# Designing a minibinder against a MarR family regulator

The target was a bacterial transcriptional regulator of the MarR family.

Target sequence: MPPASPFRPRRPLARGEHFDPHVAGIDYGALDSLVGYAIRRAQILIYEDFLAALEPWDITPQRFSALTLIAANTGLKLTDLARILGIARSGAVQLVDQLAAMGYVTRQEAVADKRAYSLALTPAGRRAHAEITQAVRAHDQRISAGLDKAEREQLMALLGRLG

Starting binder sequence: MFRFLSVFEGMTADEGRAKTDELFAEFDKIEDPEERNRLKDDANDSLFFAFGPAGHAARLRRRR

The predicted pose of the binder on its target:
């Protein structure tokens, strides 16, 4: 998969201005009939839009997921974060260290249990998370703009039935 | 970004997590902390893209 062009697309799924995972004029054969391949094509385009939209905050989907989980789950531990995100514990340490370096997350040690570490957003992290969430919602609306409300709900339901 | 995506090709999520630990051990040999962190972040993002919640929407794992 080549990296995205340095051009500035105006909308998601703009053809011909960046990497297109379904090239016009190419016979993709059986791949066009596979649900998994259709989902992978969509995932590529959606992920690109996310990264571009969130670039001002240096936020990836993983970093956003982490901030959101920490904000919503008081007392979340690093090992819980790793398990929930499906990443190695060492990766969760790295993720938290980077979010802390950005000023968004802190480790809190329980006074009565010196080995217990929980994660919390700093005040700056809560403010950034609110702005980031608005950008993520705009991203979600943009990549799903071709679907009405009922179609969005159906898509979510159908995706949940796969596997 | 996603420099390590091909490394995870054909792996299960458990294998990918173990591979990330191996990569991190190699990256820890790099003296420049900014380069070290950049590589670790890229490997983490690659793993998350390949196997994370957003990457598992299709549920096309060889094993469940």
């Amino acid at each position: 998969m080549p990296p995205a062009s340095p051009f500035r697309p105006r909308r998601p799924l703009a053809r011909g201005e960046h990497f297109d995972p379904h090239v016009a004029g190419i016979d993709y054969g059986a791949l066009d009939s596979l649900v998994g391949y259709a989902i992978r094509r969509a995932q590529i385009l959606i992920y690109e839009d996310f990264l571009a939209a969130l670039e001002p905050w240096d936020i990836t989907p993983q970093r956003f997921s982490a901030l959101t989980l920490i904000a919503a789950n008081t007392g979340l531990k690093l090992t819980d974060l790793a398990r929930i995100l499906g990443i190695a514990r060492s990766g969760a340490v790295q993720l938290v260290d980077q979010l802390a370096a950005m000023g968004y997350v802190t480790r809190q040690e329980a006074v009565a249990d010196k080995r217990a570490y929980s994660l919390a957003l700093t005040p700056a992290g809560r403010r950034a998370h609110a702005e980031i969430t608005q950008a993520v919602r705009a991203h979600d609306q943009r990549i799903s703009a071709g679907l009405d409300k009922a179609e969005r709900e159906q898509l979510m339901a159908l995706l949940g039935r796969l596997g | 970004m996603f420099r390590f995506l091909s490394v995870f090709e054909g792996m299960t999520a458990d294998e990918g997590r173990a591979k990330t630990d191996e990569l991190f051990a190699e990256f820890d040999k790099i003296e420049d902390p900014e380069e070290r962190n950049r590589l670790k972040d890229d490997a983490n993002d690659s793993l998350f893209f390949a196997f994370g919640p957003a990457g598992h929407a299709a549920r096309l794992r060889r094993r469940r």

All structures and binding effects described here were predicted by computation, and none was measured.

## 1. L5N/N44Y/D45F

With L5N/N44Y/D45F in place, the binder was predicted to underperform the starting design. That design remained the reference, the best so far, from which each candidate was made. The changes made a loop leucine polar and put aromatic rings at two polar positions in helix 2. Neither binder could be placed reliably on the target, so contacts offered no explanation.

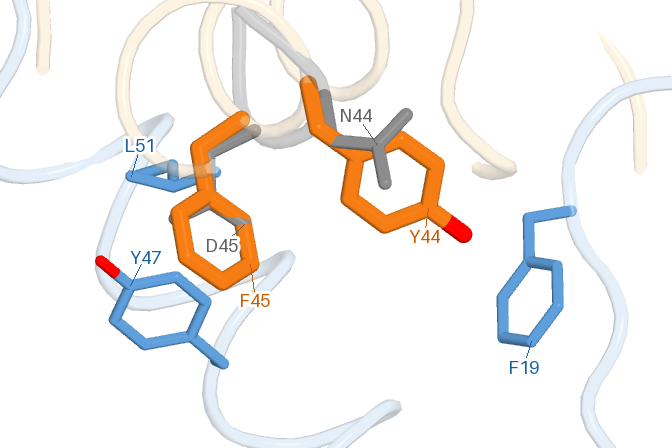
N44Y/D45F near target F19, Y47 and L51, with the old binder laid onto the new pose, old side chains gray, new ones orange and target residues blue. Each close-up shows one of several predicted models, with close polar atoms joined by dashes; the text follows the consensus of the predictions, so the two can differ.

## 2. D41L/A58M

D41L/A58M made predicted binding weaker. Leucine replaced an acid in helix 2, and methionine lengthened a small side chain in helix 3. The added hydrophobic bulk produced no trustworthy binding position, and the candidate was dropped.

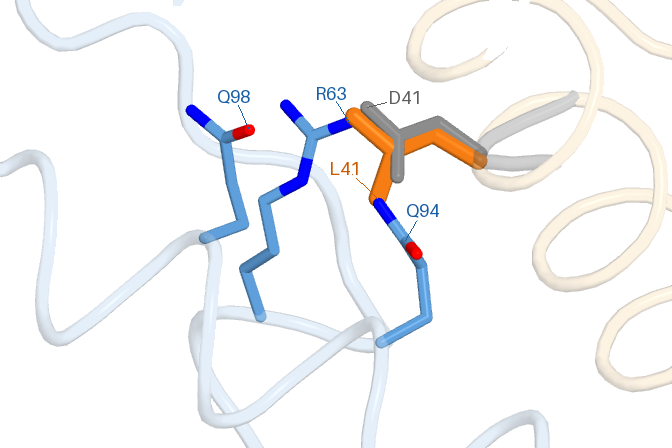
D41L beside target R63, Q94 and Q98.

## 3. K40I/F48E

For modelled binding, K40I/F48E was detrimental. Helix 2 lost a positive charge and traded an aromatic ring for a carboxylate. The binder's placement stayed uncertain, so the loss could not be traced to a contact.

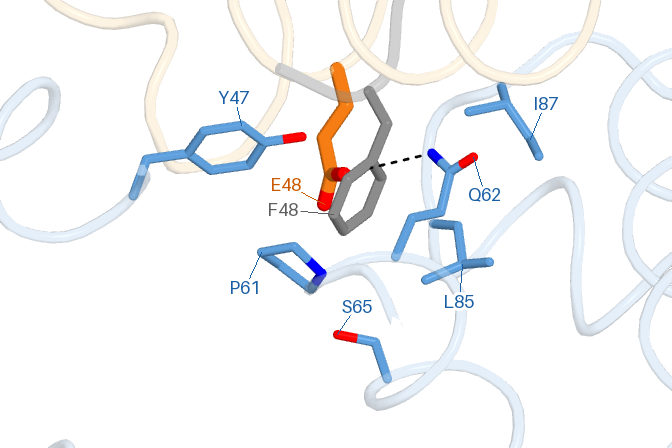
F48E among target Y47, P61, Q62, L85 and I87.

## 4. A54I/R59L

With A54I/R59L, the binder was expected to fall short of the reference. Both changes made helix 3 more hydrophobic, and again no dependable complex emerged to show why this hurt.

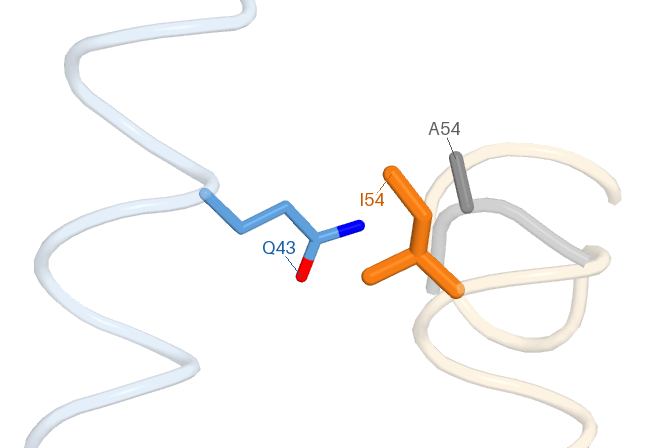
A54I next to target Q43.

## 5. F2H/A54L

F2H/A54L left predicted binding about the same. This time contacts could be read: H2, in a binder loop, lay against target Y47 and hydrogen-bonded to it, as histidine's polar ring allows. In helix 3, L54 only grazed target Q43. A better-defined position brought no clear advantage, and the starting design remained the reference.

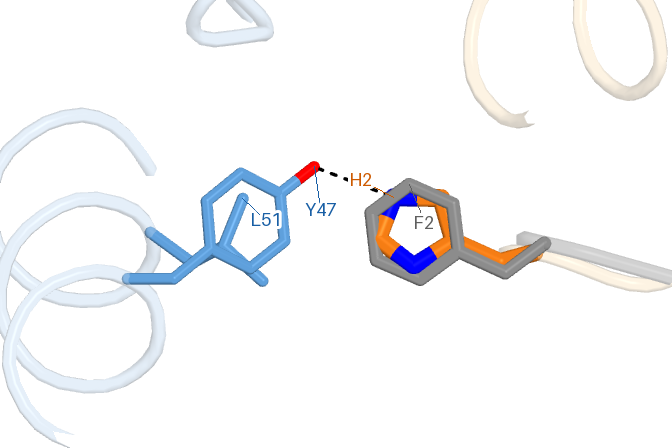
F2H beside target Y47 and L51.

## 6. D41R/L47S/F49V

For computed binding, D41R/L47S/F49V was harmful. These helix 2 changes reversed a charge and shrank two hydrophobic side chains, making one polar. Losing nonpolar surface may have mattered, but there was no reliable complex against which to check this.

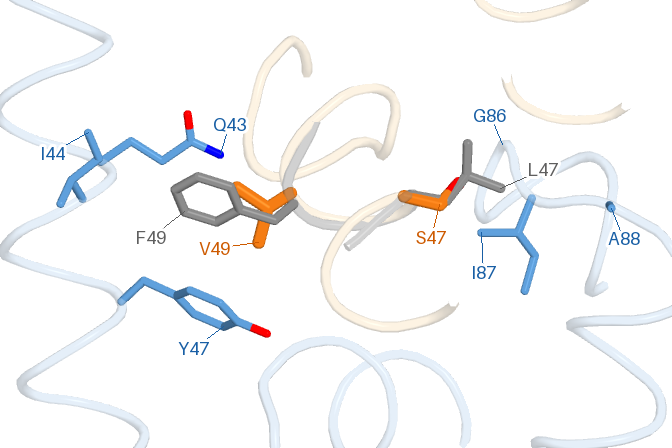
L47S/F49V near target Q43, Y47, G86 and I87.

## 7. F24R/L60K

Carrying F24R/L60K, the binder was predicted to do worse than the reference. Positive charges replaced hydrophobic side chains in helices 1 and 3. How the binder met the target remained unresolved, as did the cause of the decline.

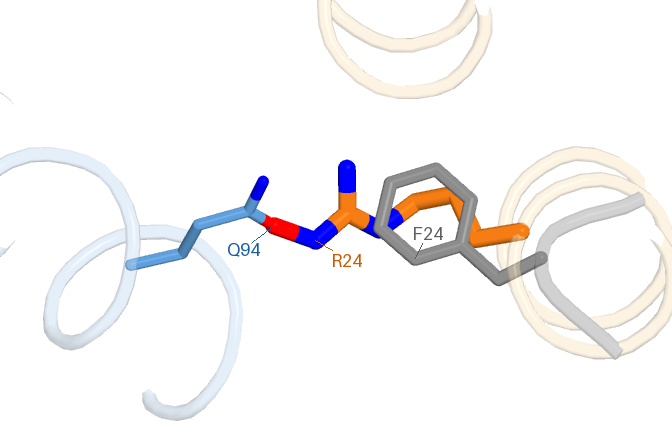
F24R near target Q94, with the old binder laid onto the new pose.

## 8. F24H/F48S/A57F

F24H/F48S/A57F weakened modelled binding. Phenylalanines in helices 1 and 2 became polar residues, while helix 3 gained a ring. This redistribution yielded no credible interface to interpret, and the starting design still stood.

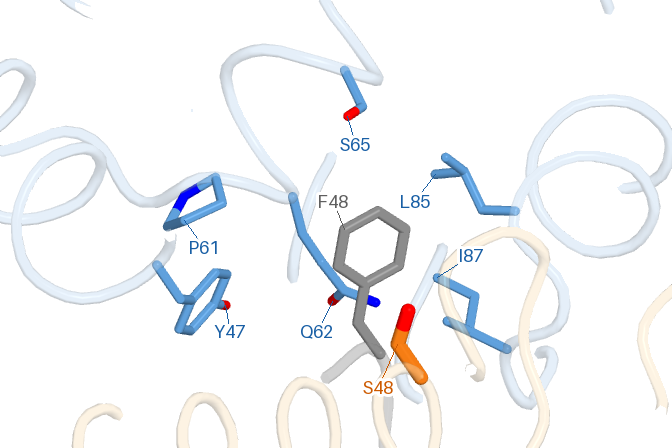
F48S among target Y47, P61, Q62, L85 and I87.

## 9. D41N/L47F

For predicted binding, D41N/L47F was highly beneficial. Unlike the reference, this candidate settled into a defined position, with both new helix 2 residues on the target. Binder N41 hydrogen-bonded to target Q94 and Q98 and rested against the latter, while binder F47 lay against G86 and I87 in a target loop.

Asparagine can both donate and accept hydrogen bonds, which plausibly suited the glutamines better than aspartate, only an acceptor. Leucine and arginine had appeared at this position in poorer candidates, although alongside other changes. Phenylalanine probably offered the loop a broader nonpolar face than leucine. Neither change was tested alone, so they shared the credit, and both entered the new reference.

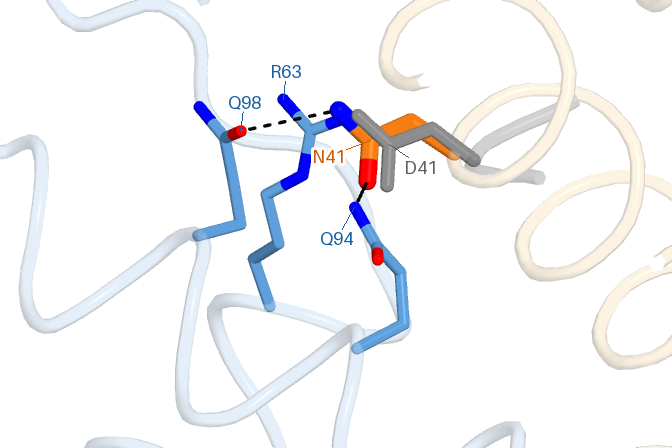
D41N beside target R63, Q94 and Q98.

## 10. D45E/F49Y

With D45E/F49Y in place, the binder was predicted to outbind the reference. In helix 2, E45 kept the aspartate's salt bridge with target R63 and its hydrogen bond and packing with target T60. Longer by one methylene, it also hydrogen-bonded to target Q62. Binder Y49 still lay against target R40 and Y47, but lost the packing and backbone hydrogen bond that F49 had made with target Q43.

The binder shifted, and its M1 left target L51. The gain thus came despite lost contacts and could not be assigned to one change. Both were carried forward.

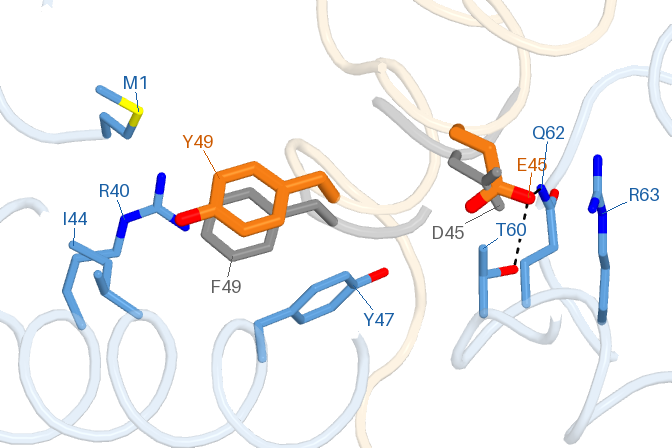
D45E/F49Y with target R40, Y47, T60, Q62 and R63.

## 11. K40Q/N44E

K40Q/N44E made computed binding much weaker. In the reference's helix 2, K40 leaned on target Q94, while N44 sat against target G91 and hydrogen-bonded to its backbone. The candidate could no longer be placed reliably. Glycine lets a neighboring helix approach closely, so a longer, charged glutamate that cannot donate a hydrogen bond may have fitted poorly. Losing the lysine could also have contributed.

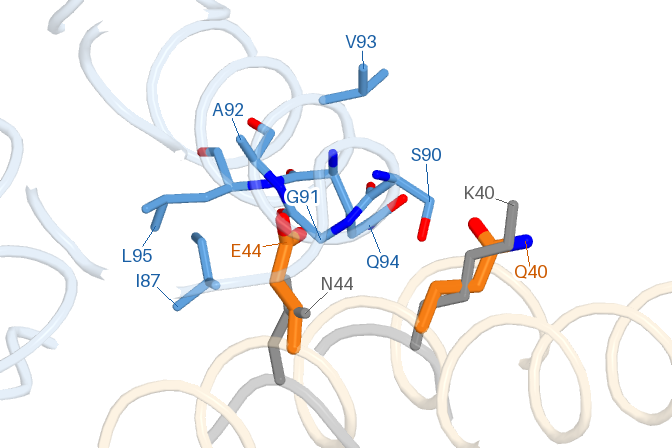
K40Q/N44E near target S90, G91 and Q94, with the candidate laid onto the reference's pose.

## 12. F24W/Y49L

For modelled binding, F24W/Y49L was strongly detrimental. In helix 1, F24 had covered target S90, G91 and Q94, but the larger tryptophan lost touch with G91. Binder L49 still met target Y47 but no longer reached target R40. The binder moved, and its E45 lost the hydrogen bond to target Q62. Tryptophan may have been too bulky, or leucine too short, and neither was kept.

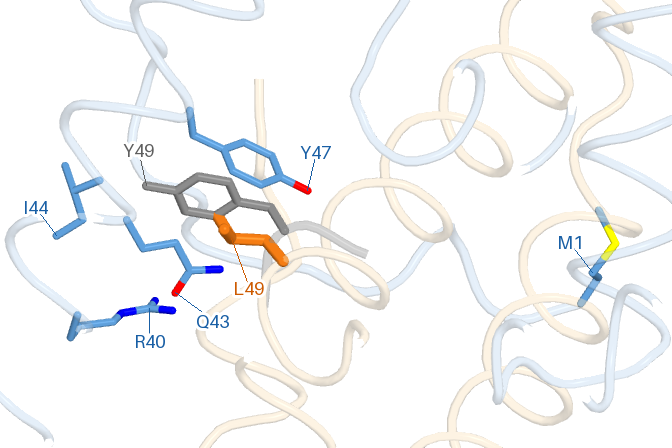
Y49L near target R40, Q43, I44 and Y47.

## 13. M1N/E45D/H56M

With M1N/E45D/H56M, the binder was expected to fall far below the reference. The binder's M1 had touched target T60, whereas N1 found no lasting partner. Binder D45 held target T60 and R63 but not Q62, and position 56 in helix 3 had no persistent contact before or after. As the binder shifted, its Y49 gained a backbone hydrogen bond to target Q43. These modest differences did not readily explain so large a decline.

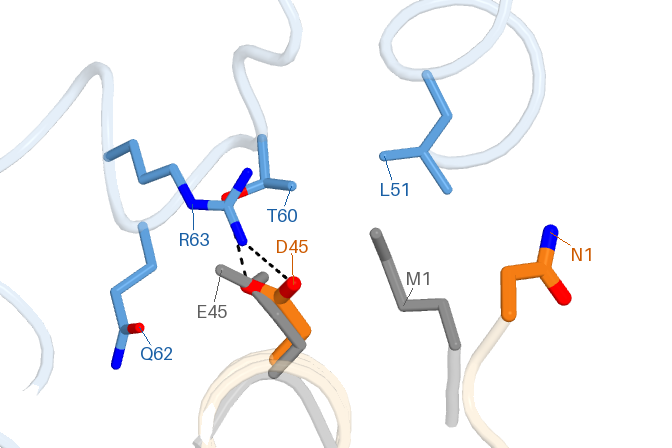
M1N/E45D with target L51, T60, Q62 and R63.

## 14. E45A/F48I

E45A/F48I made predicted binding far weaker, leaving no dependable complex. Alanine removed the carboxylate that had engaged target T60, Q62 and R63, while isoleucine replaced the ring lying on target P61 and Q62. Helix 2 probably lost a polar anchor and a packing surface at once, though their costs could not be separated.

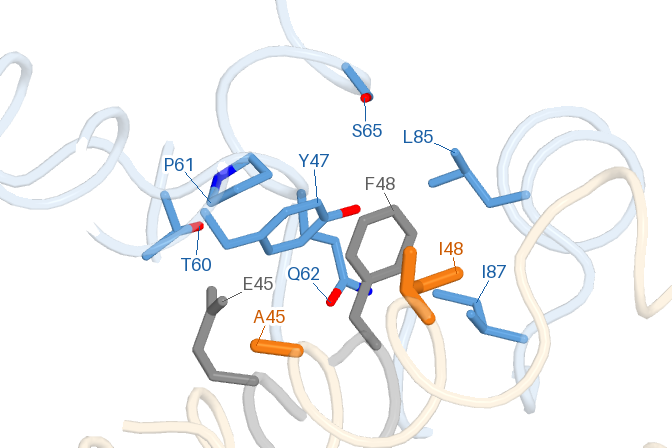
E45A/F48I near target Y47, T60, P61 and Q62.

## 15. F47L/F48T

For computed binding, F47L/F48T was severely damaging. Binder F47 had rested on target I87, and binder F48 on target P61 and Q62. With both rings gone, the binder's position became uncertain. The smaller side chains likely covered this surface less well, and threonine is also less favorable in a helix.

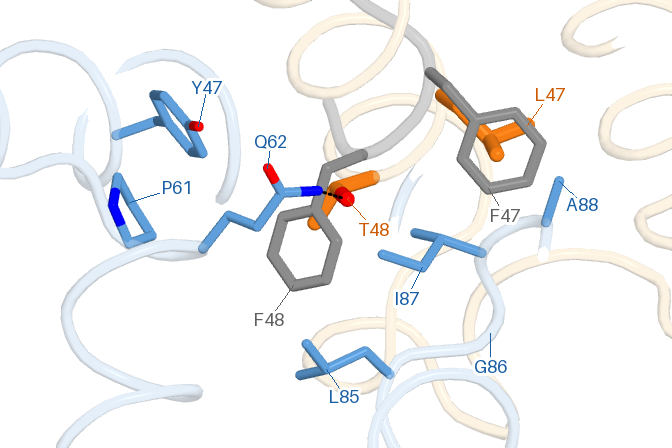
F47L/F48T near target P61, Q62, G86 and I87.

## 16. R3E/F48W/R61K

With R3E/F48W/R61K in place, the binder was predicted to bind better than the reference. Binder W48 kept the phenylalanine's contacts with target P61 and Q62 and extended to target Y47, L85 and I87. Binder positions 3, in a loop, and 61, in helix 3, made no lasting target contact in either design.

The larger indole filling a mostly hydrophobic site was the likeliest explanation, although F48W was not tested alone. The binder shifted and its E45 lost the hydrogen bond to target Q62, suggesting that this bond was dispensable. All three changes entered the reference.

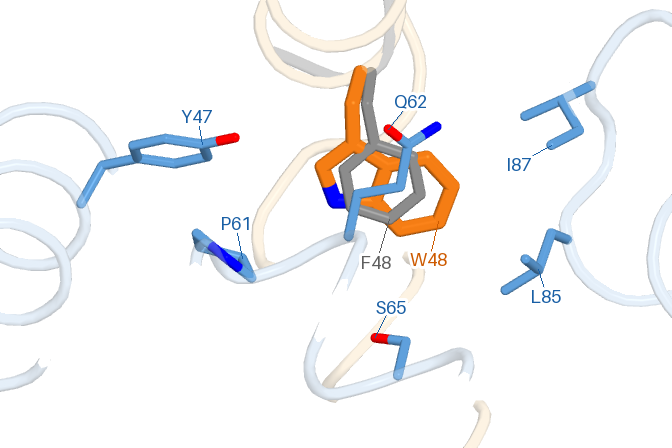
F48W among target Y47, P61, Q62, L85 and I87.

## 17. T20E/R59M

T20E/R59M made modelled binding much weaker. In helix 1, T20 had nestled against target A88, but the binder shifted and E20 only brushed target G91. Position 59 in helix 3 had no stable target partner either way. A long, charged side chain may have been unsuited to close packing against alanine, though an indirect effect of R59M remained possible. The candidate was discarded.

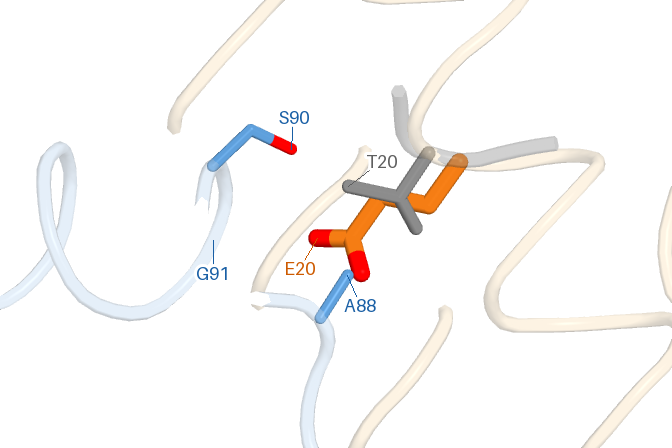
T20E near target A88, S90 and G91.

## The final design and what the predictions favored

Candidate 16 was the best overall. It carried R3E/D41N/D45E/L47F/F48W/F49Y/R61K, had a confidently modelled interface, and was predicted to bind far better than the start.

Final binder sequence: MFEFLSVFEGMTADEGRAKTDELFAEFDKIEDPEERNRLKNDANESFWYAFGPAGHAARLKRRR

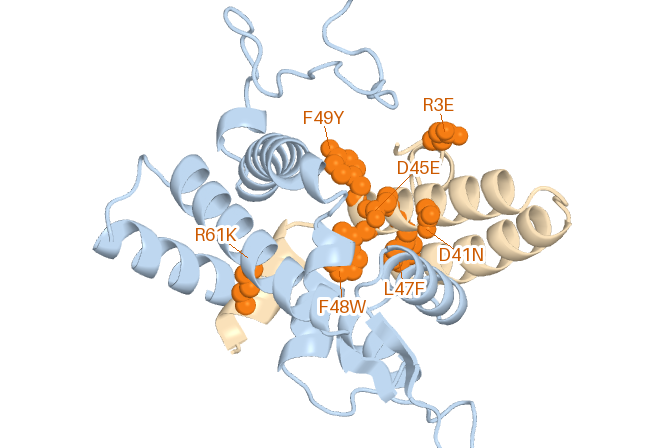
The final complex, with the target pale blue, the binder pale orange and side chains that differ from the start as orange spheres.

The predictions favored an interface built around helix 2, although grouped changes made each preference an inference. Three neighboring binder positions suited aromatic rings: F47 against target I87, Y49 against target R40 and Y47, and the large W48 spanning target Y47, P61, Q62, L85 and I87. Before them, the helix favored short amides and an acid: N41 for target Q94 and Q98, N44 for the backbone of target G91, and E45 for target T60 and R63. Binder K40 added packing against target Q94.

Helix 1 supplied a compact T20 against target A88 and the ring of F24 over target S90, G91 and Q94. Its R17 and D21, never varied, hydrogen-bonded to the target's G86 backbone and S90, respectively. In the binder's opening loop, F2 covered target Y47 and L51, and histidine appeared tolerable there.

The predictions argued against smaller, nonaromatic residues at binder positions 47 to 49, removal of the acid at 45, glutamate at 20 or 44, and replacement of F24. Added hydrophobic bulk in helix 3 never accompanied a predicted gain.